User: Which surface of the target, a thioesterase from Flavobacteriaceae, does this minibinder cover?

Target: MTKKTLAYKGAVSINQSDTNGHMNVMHYINKYELAAMNMFTDVGYTRLYAKENNLGIIILEQQIKYYKELFEDDTIYIESHISSLARKVVQITHELYNGDTKELSGTAVITYAFLNKEIRKTVLIPDSIKNKLEDLLMPQKVEK

Starting binder: MEFYVKVTEQTVDGLIFAVVYVYNEDGVLVFSFSVVIGLDDSYDDDEATERVLEAARRWIEEQ

Computed backbone of the complex, before any changes:
Amino acid sequence: MTKKTLAYKGAVSINQSDTNGHMNVMHYINKYELAAMNMFTDVGYTRLYAKENNLGIIILEQQIKYYKELFEDDTIYIESHISSLARKVVQITHELYNGDTKELSGTAVITYAFLNKEIRKTVLIPDSIKNKLEDLLMPQKVEK
Amino acid sequence: MEFYVKVTEQTVDGLIFAVVYVYNEDGVLVFSFSVVIGLDDSYDDDEATERVLEAARRWIEEQ
């Protein structure tokens, strides 16, 4: 059973390309951020929930691999899954595909934490959110 | 094969990150890695720089 989510679907626009027509690295990061927002919304971490609980999601680490270049007007989609879950931290793996060729264009493994904005410290993942993240955790783990 | 490596710092939403970018011989970006600096028990500047350089070295070794 796959627990991958179609977390983003869109295209490379002219204002997201560098001078050679390639998608700029910051716009890759922006697409992964949009994918993550959708993943967190699906588990109940909405803007309202975040506001009512004085929370923010922050990135602790990002590992990004770039394979096939993306060019202006390419369509794209991102499939994402929860690849690791701990008490304070969730790791999401994002796979970015070219929408026309279906080739993998890049991957991002991003580690997220929850910040209490009032005290500006990381906190435990709220129980209601963690329970739903556990339902989405990709079965893995025969490590060598 | 040769790769070119650039290390820098970036600020995003008030948080500072150490970042490494790895480019191939044609100048095309192929890998990046970043870690937050100074949040709770996270890395200090020197530790973060070492962490991102090690990630780049490991990635390069795998190619």
């Amino acid at each position: 059973m796959t627990k991958k989510t179609l977390a983003y679907k869109g295209a490379v626009s002219i204002n997201q390309s560098d001078t050679n027509g390639h998608m700029n690295v910051m716009h890759y990061i922006n697409k992964y951020e949009l994918a993550a927002m959708n993943m967190f919304t699906d588990v109940g971490y909405t803007r309202l929930y975040a506001k009512e609980n004085n929370l923010g999601i922050i990135i602790l680490e990002q590992q990004i691999k770039y394979y096939k270049e993306l060019f202006e007007d390419d369509t794209i989609y991102i499939e994402s899954h929860i690849s690791s879950l701990a008490r304070k931290v969730v790791q999401i793996t994002h796979e970015l595909y070219n929408g026309d060729t279906k080739e993998l264009s890049g991957t991002a493994v991003i580690t997220y934490a929850f910040l209490n904005k009032e005290i500006r410290k990381t906190v435990l993942i709220p129980d209601s959110i963690k329970n739903k993240l556990e339902d989405l955790l990709m079965p893995q783990k025969v490590e060598k | 094969m040769e790769f070119y490596v650039k290390v820098t710092e970036q600020t995003v939403d008030g948080l500072i990150f150490a970042v490494v970018y790895v480019y191939n011989e044609d100048g095309v970006l192929v890998f990046s890695f970043s870690v937050v600096i100074g949040l709770d028990d996270s890395y200090d500047d020197d530790e973060a720089t070492e962490r991102v350089l090690e990630a780049a070295r490991r990635w390069i070794e795998e190619q």

Expert: It lies along the target strand from Ile58 to Tyr66, with target Val25 near one end and target Thr122 near the other. The binder's third strand pairs with that strand through backbone hydrogen bonds. All structures and binding changes here are a computational model's predictions, not experimental observations. Residues belong to the binder unless I identify them as the target's.

User: What does L29Q do, in the loop before the third strand?

Expert: It is predicted to impair binding greatly. Gln29 rests against target Val25 and Tyr66 as leucine does, but a polar amide probably suits that hydrophobic patch poorly. Ser32 and Ser34 also lose their side-chain hydrogen bonds to the target.

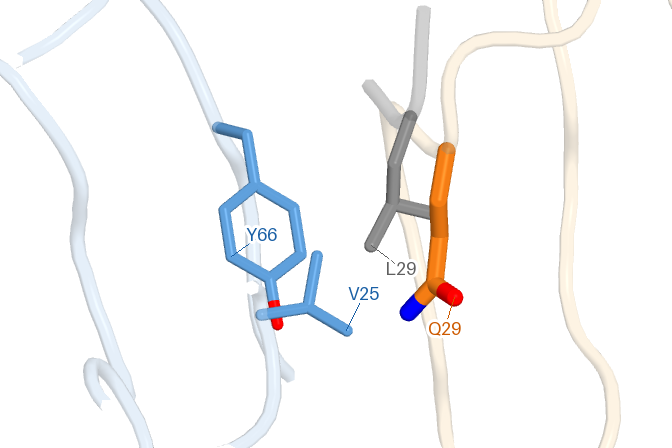
L29Q beside target Val25 and Tyr66, with the old side chain gray, the new one orange and target residues blue. Throughout, dashed lines are the polar contacts of just the one model drawn; the text follows the consensus of the predictions, so the two can differ.

User: What about V30Q+D40K, in the third strand and the loop after it?

Expert: This variant is a poorer predicted binder than the start. Gln30 keeps the backbone bond to target Tyr66. Lys40, however, makes no lasting contact, whereas Asp40 hydrogen-bonds to target Thr122, including its backbone. Losing that anchor is a plausible cause, though the substitutions are not separated.

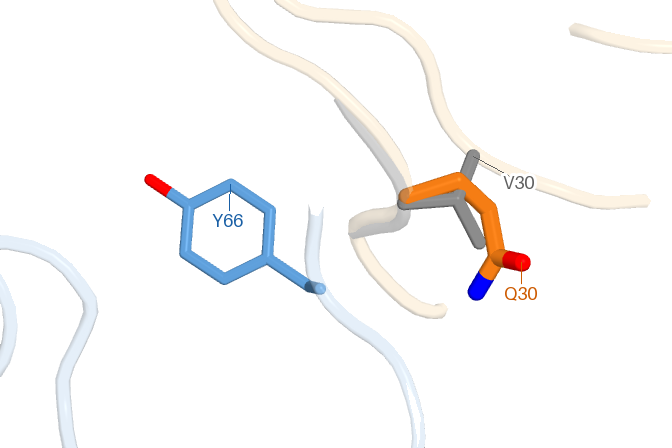
V30Q with target Tyr66.

User: And F31M+V35L, both in the third strand?

Expert: The pair is predicted to impair binding. Phe31 lies across target Gln63 and Lys65, while Met31 reaches only the glutamine. Leu35 meets target Glu61 just as valine does. A broad ring may cover those long side chains better, but either substitution could be responsible.

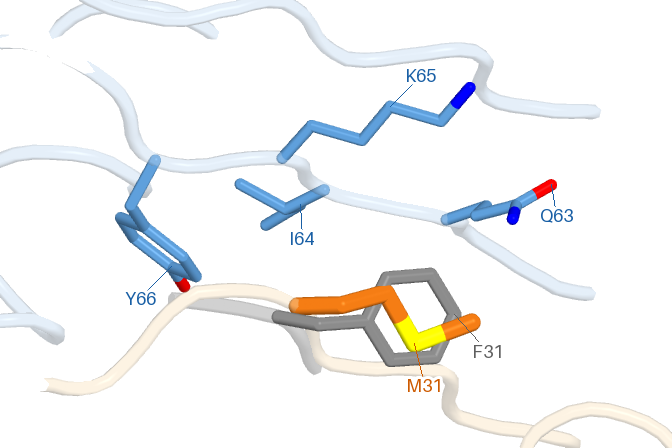
F31M with target Gln63, Ile64, Lys65 and Tyr66.

User: How does V35Y fare?

Expert: It too is a poorer predicted binder. Tyr35 still touches target Glu61, and neighboring residues add contacts, but Asp40 loses its hydrogen bonds to target Thr122. The bulky ring may shift the following loop.

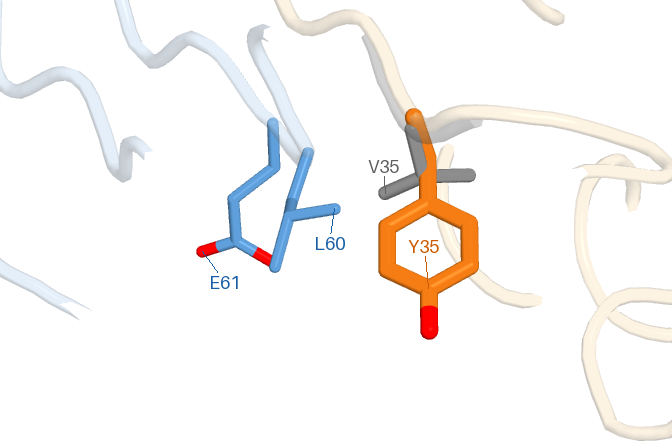
V35Y with target Leu60 and Glu61.

User: What happens with L15K+R51A, in the second strand and the helix?

Expert: Together they are predicted to impair binding severely. Lys15 takes leucine's place against target Ile58, bringing a charge to a hydrophobic side chain. Ala51 gives up the salt bridge that arginine forms with target Glu61. Both look costly, and their shares are unknown.

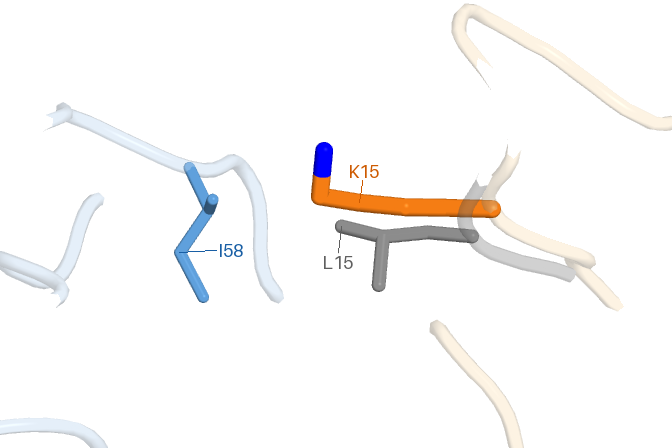
L15K with target Ile58.

User: What about F33E, midway along the third strand?

Expert: This is predicted to impair binding. Phe33 rests on target Gln62 and Gln63. Glu33 hydrogen-bonds to the latter but sits close to target Glu61, and repulsion between the negative charges probably outweighs the new bond.

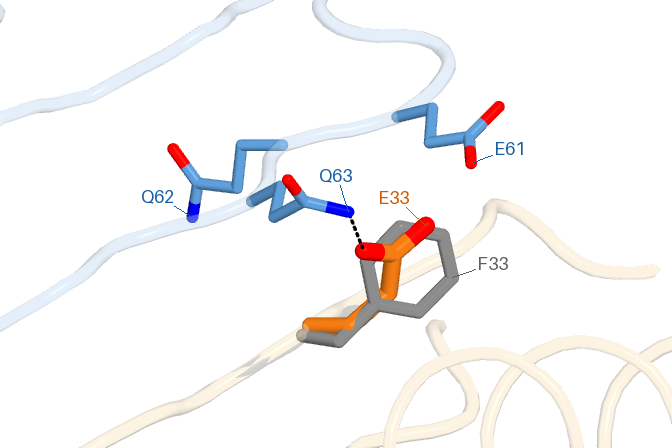
F33E with target Glu61, Gln62 and Gln63.

User: What does L15Y do?

Expert: It leaves predicted binding about the same. Tyr15 keeps leucine's contact with target Ile58 and also reaches target Leu115 and Arg120. Meanwhile Phe17 slips off target Ile59 and Ser34 loses a hydrogen bond, so gains and losses may cancel. The starting design remains the running best.

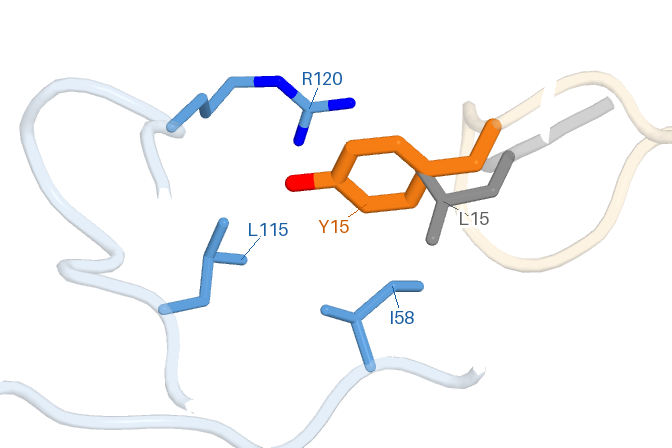
L15Y with target Ile58, Leu115 and Arg120.

User: And F17Y, also in the second strand?

Expert: It is predicted to improve binding and becomes the running best. The ring still rests on target Ile59, and the added hydroxyl can account for a new hydrogen bond to that residue's backbone. This likely explains the gain. Elsewhere, Phe33 picks up target Glu61 and Leu39 picks up target Thr122, while Ser34 loses its side-chain bond to target Gln62.

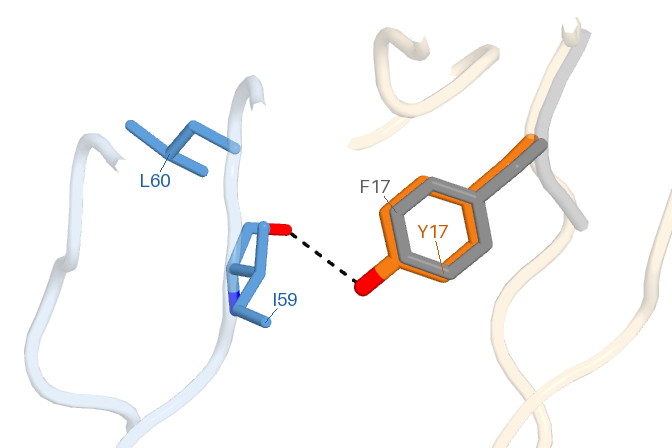
F17Y with target Ile59 and Leu60.

User: What does D40S+Y43H do, in the loop after the third strand?

Expert: It gives a poorer predicted binder than the running best. Ser40 only grazes target Thr122, without aspartate's hydrogen bonds, and His43 is as marginal near target Glu61 as tyrosine is. Asp41 forms a bond to the threonine instead, but Phe33 and Leu39 lose their new contacts. The weakened loop anchor is a likely contributor.

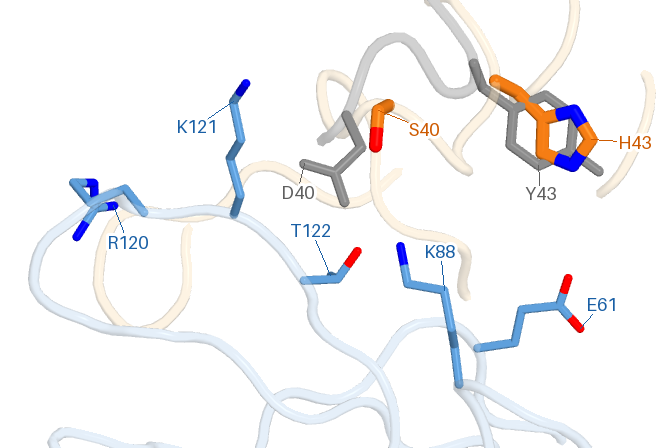
D40S+Y43H with target Glu61, Lys88, Arg120, Lys121 and Thr122.

User: How about V36W, toward the end of the third strand?

Expert: It is predicted to impair binding. Trp36 retains valine's backbone bond and packing with target Leu60, and extends to target Ile58 and Thr122. But Leu39 trades that threonine for target Arg120, and Asp40 loses a hydrogen bond to the threonine. The large ring seems to crowd out existing interactions.

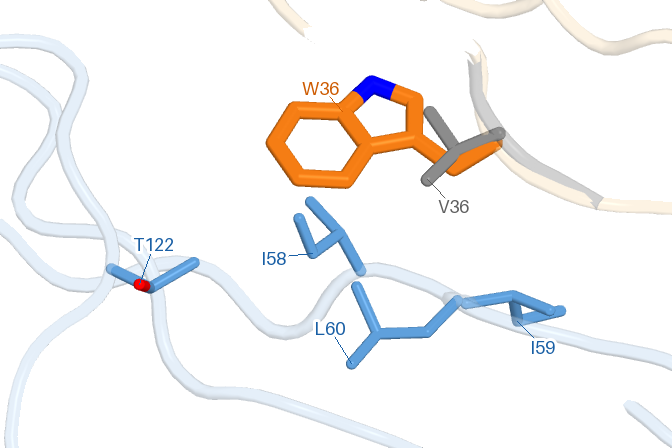
V36W with target Ile58, Ile59, Leu60 and Thr122.

User: What comes of L29F+F31Y?

Expert: This variant is a far poorer predicted binder. In the running best, Leu29 lies on target Val25 and Tyr66, and Phe31 on target Gln63 and Lys65. The variant cannot be placed on the target reliably, so there are no new contacts to explain the result.

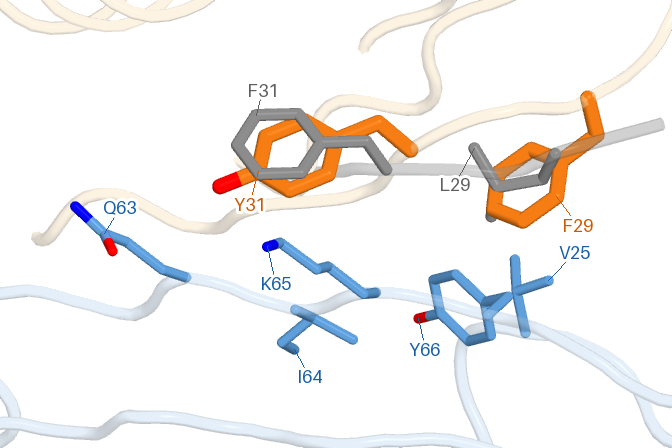
L29F+F31Y with target Val25, Gln63, Ile64, Lys65 and Tyr66.

User: And L29D+S32K?

Expert: These are predicted to impair binding greatly, and how the variant would sit is again uncertain. Aspartate would bring a charge to leucine's hydrophobic patch. Lysine would add a long, charged side chain where Ser32 pairs with the backbone of target Ile64. Either could be disruptive.

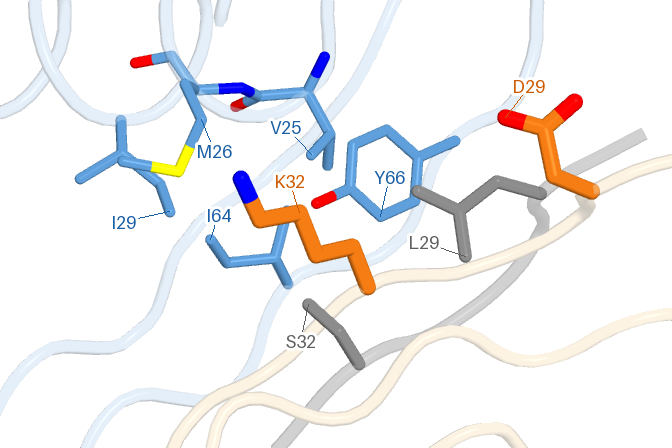
L29D+S32K, with the variant overlaid on the earlier design's pose, near target Val25, Met26, Ile29, Ile64 and Tyr66.

User: What about S34A+V35T, neighbors in the third strand?

Expert: This is a better predicted binder and becomes the running best, retaining Tyr17. Ala34 keeps the backbone bond to target Gln62 and now packs against it; serine's side-chain bond was already gone. Thr35 has valine's branched shape but adds a hydrogen bond to target Glu61. Both changes look suitable, and neither can take sole credit.

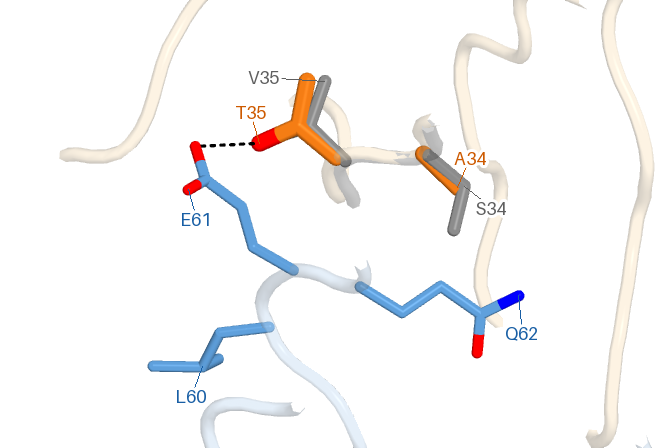
S34A+V35T with target Leu60, Glu61 and Gln62.

User: How does L29W+F33S compare?

Expert: It is predicted to impair binding. Trp29 covers target Val25 and Tyr66 and adds target Ile64, but Ser32 loses its hydrogen bond to that tyrosine. Ser33 bonds to the backbone of target Gln62, giving up phenylalanine's packing on target Glu61 and Gln63. Bulk at one site or lost coverage at the other could explain it.

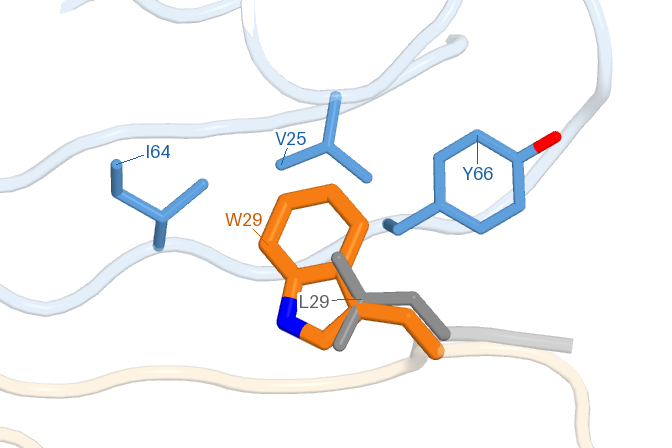
L29W with target Val25, Ile64 and Tyr66.

User: What does V30W+F33Y do?

Expert: Predicted binding is essentially unchanged, so the running best stands. Trp30 makes the same backbone bond to target Tyr66 as valine. Tyr33 preserves the ring's packing and hydrogen-bonds to target Glu61, but Thr35 loses both its bond and its packing there. One partner for the glutamate apparently just replaces another.

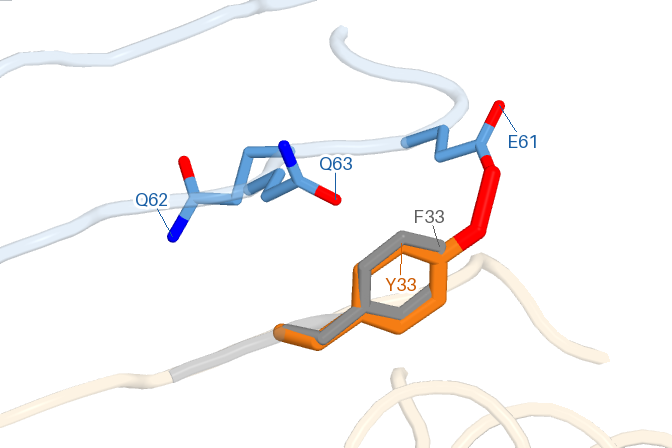
F33Y with target Glu61, Gln62 and Gln63.

User: And Y23A+V28R, in the second strand and the loop that follows?

Expert: The pair is predicted to improve binding and is carried forward as the running best. Neither Tyr23 nor Ala23 has a persistent target contact. Val28 has none either, but Arg28 reaches target Glu69, while Ala34 loses its packing on target Gln62. Opposite charges may help, although no salt bridge is predicted and an indirect effect of Ala23 is possible.

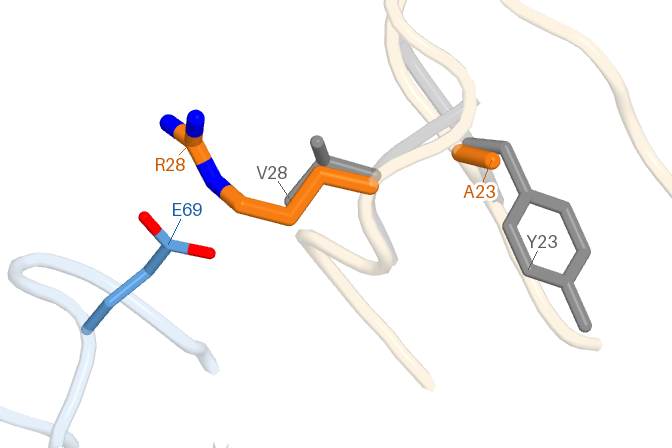
Y23A+V28R with target Glu69.

User: What happens with V30L+F33N?

Expert: It is a poorer predicted binder. Leu30 keeps the backbone bond to target Tyr66. Asn33 touches and hydrogen-bonds to target Gln63 but lacks phenylalanine's contact with target Glu61, and Thr35 loses its bond to that glutamate. Removing the ring probably contributes, though its effect is not isolated.

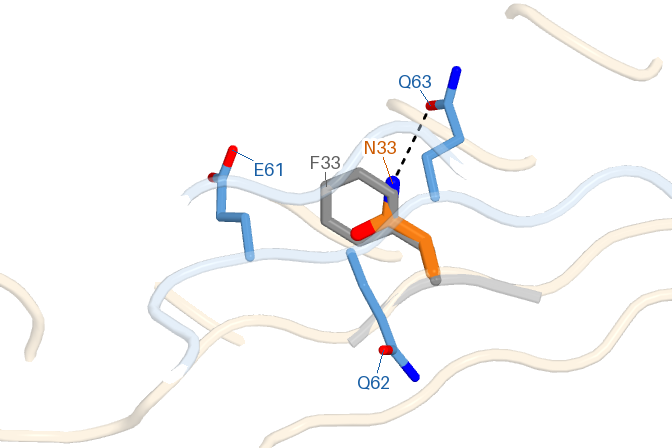
F33N with target Glu61, Gln62 and Gln63.

User: Which design is best overall?

Expert: The one carrying F17Y+Y23A+V28R+S34A+V35T. It is a far better predicted binder than the start, and its interface is modelled with confidence.

Final binder: MEFYVKVTEQTVDGLIYAVVYVANEDGRLVFSFATVIGLDDSYDDDEATERVLEAARRWIEEQ

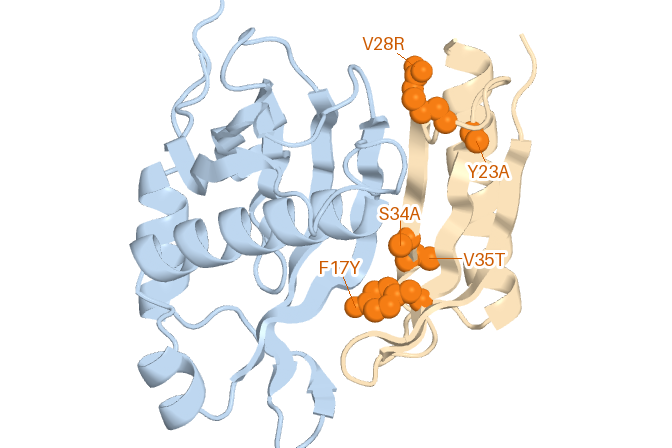
The final complex, with the target pale blue, the binder pale orange and side chains that differ from the start as orange spheres.

User: What does this target want from a binder?

Expert: The predictions favor a paired strand, with binder positions 30, 32, 34 and 36 bonding to the backbones of target Tyr66, Ile64, Gln62 and Leu60. Along it, they favor aromatic rings at 31 and 33, over target Glu61, Gln63 and Lys65, and compact side chains at 34 to 36. Thr35 and Arg51 supply polar partners for target Glu61, while Trp59 helps cover target Lys65.

At one end, they favor Leu29 on target Val25 and Tyr66, and possibly Arg28 near target Glu69. At the other, they favor leucine or tyrosine at 15 against target Ile58, Tyr17 bonding to the backbone of target Ile59, and Asp40 holding target Thr122.

They argue against polar residues at 29, a negative charge near target Glu61 and bulky rings at 35 or 36. Extra contacts are not expected to help when they displace those the binder already makes.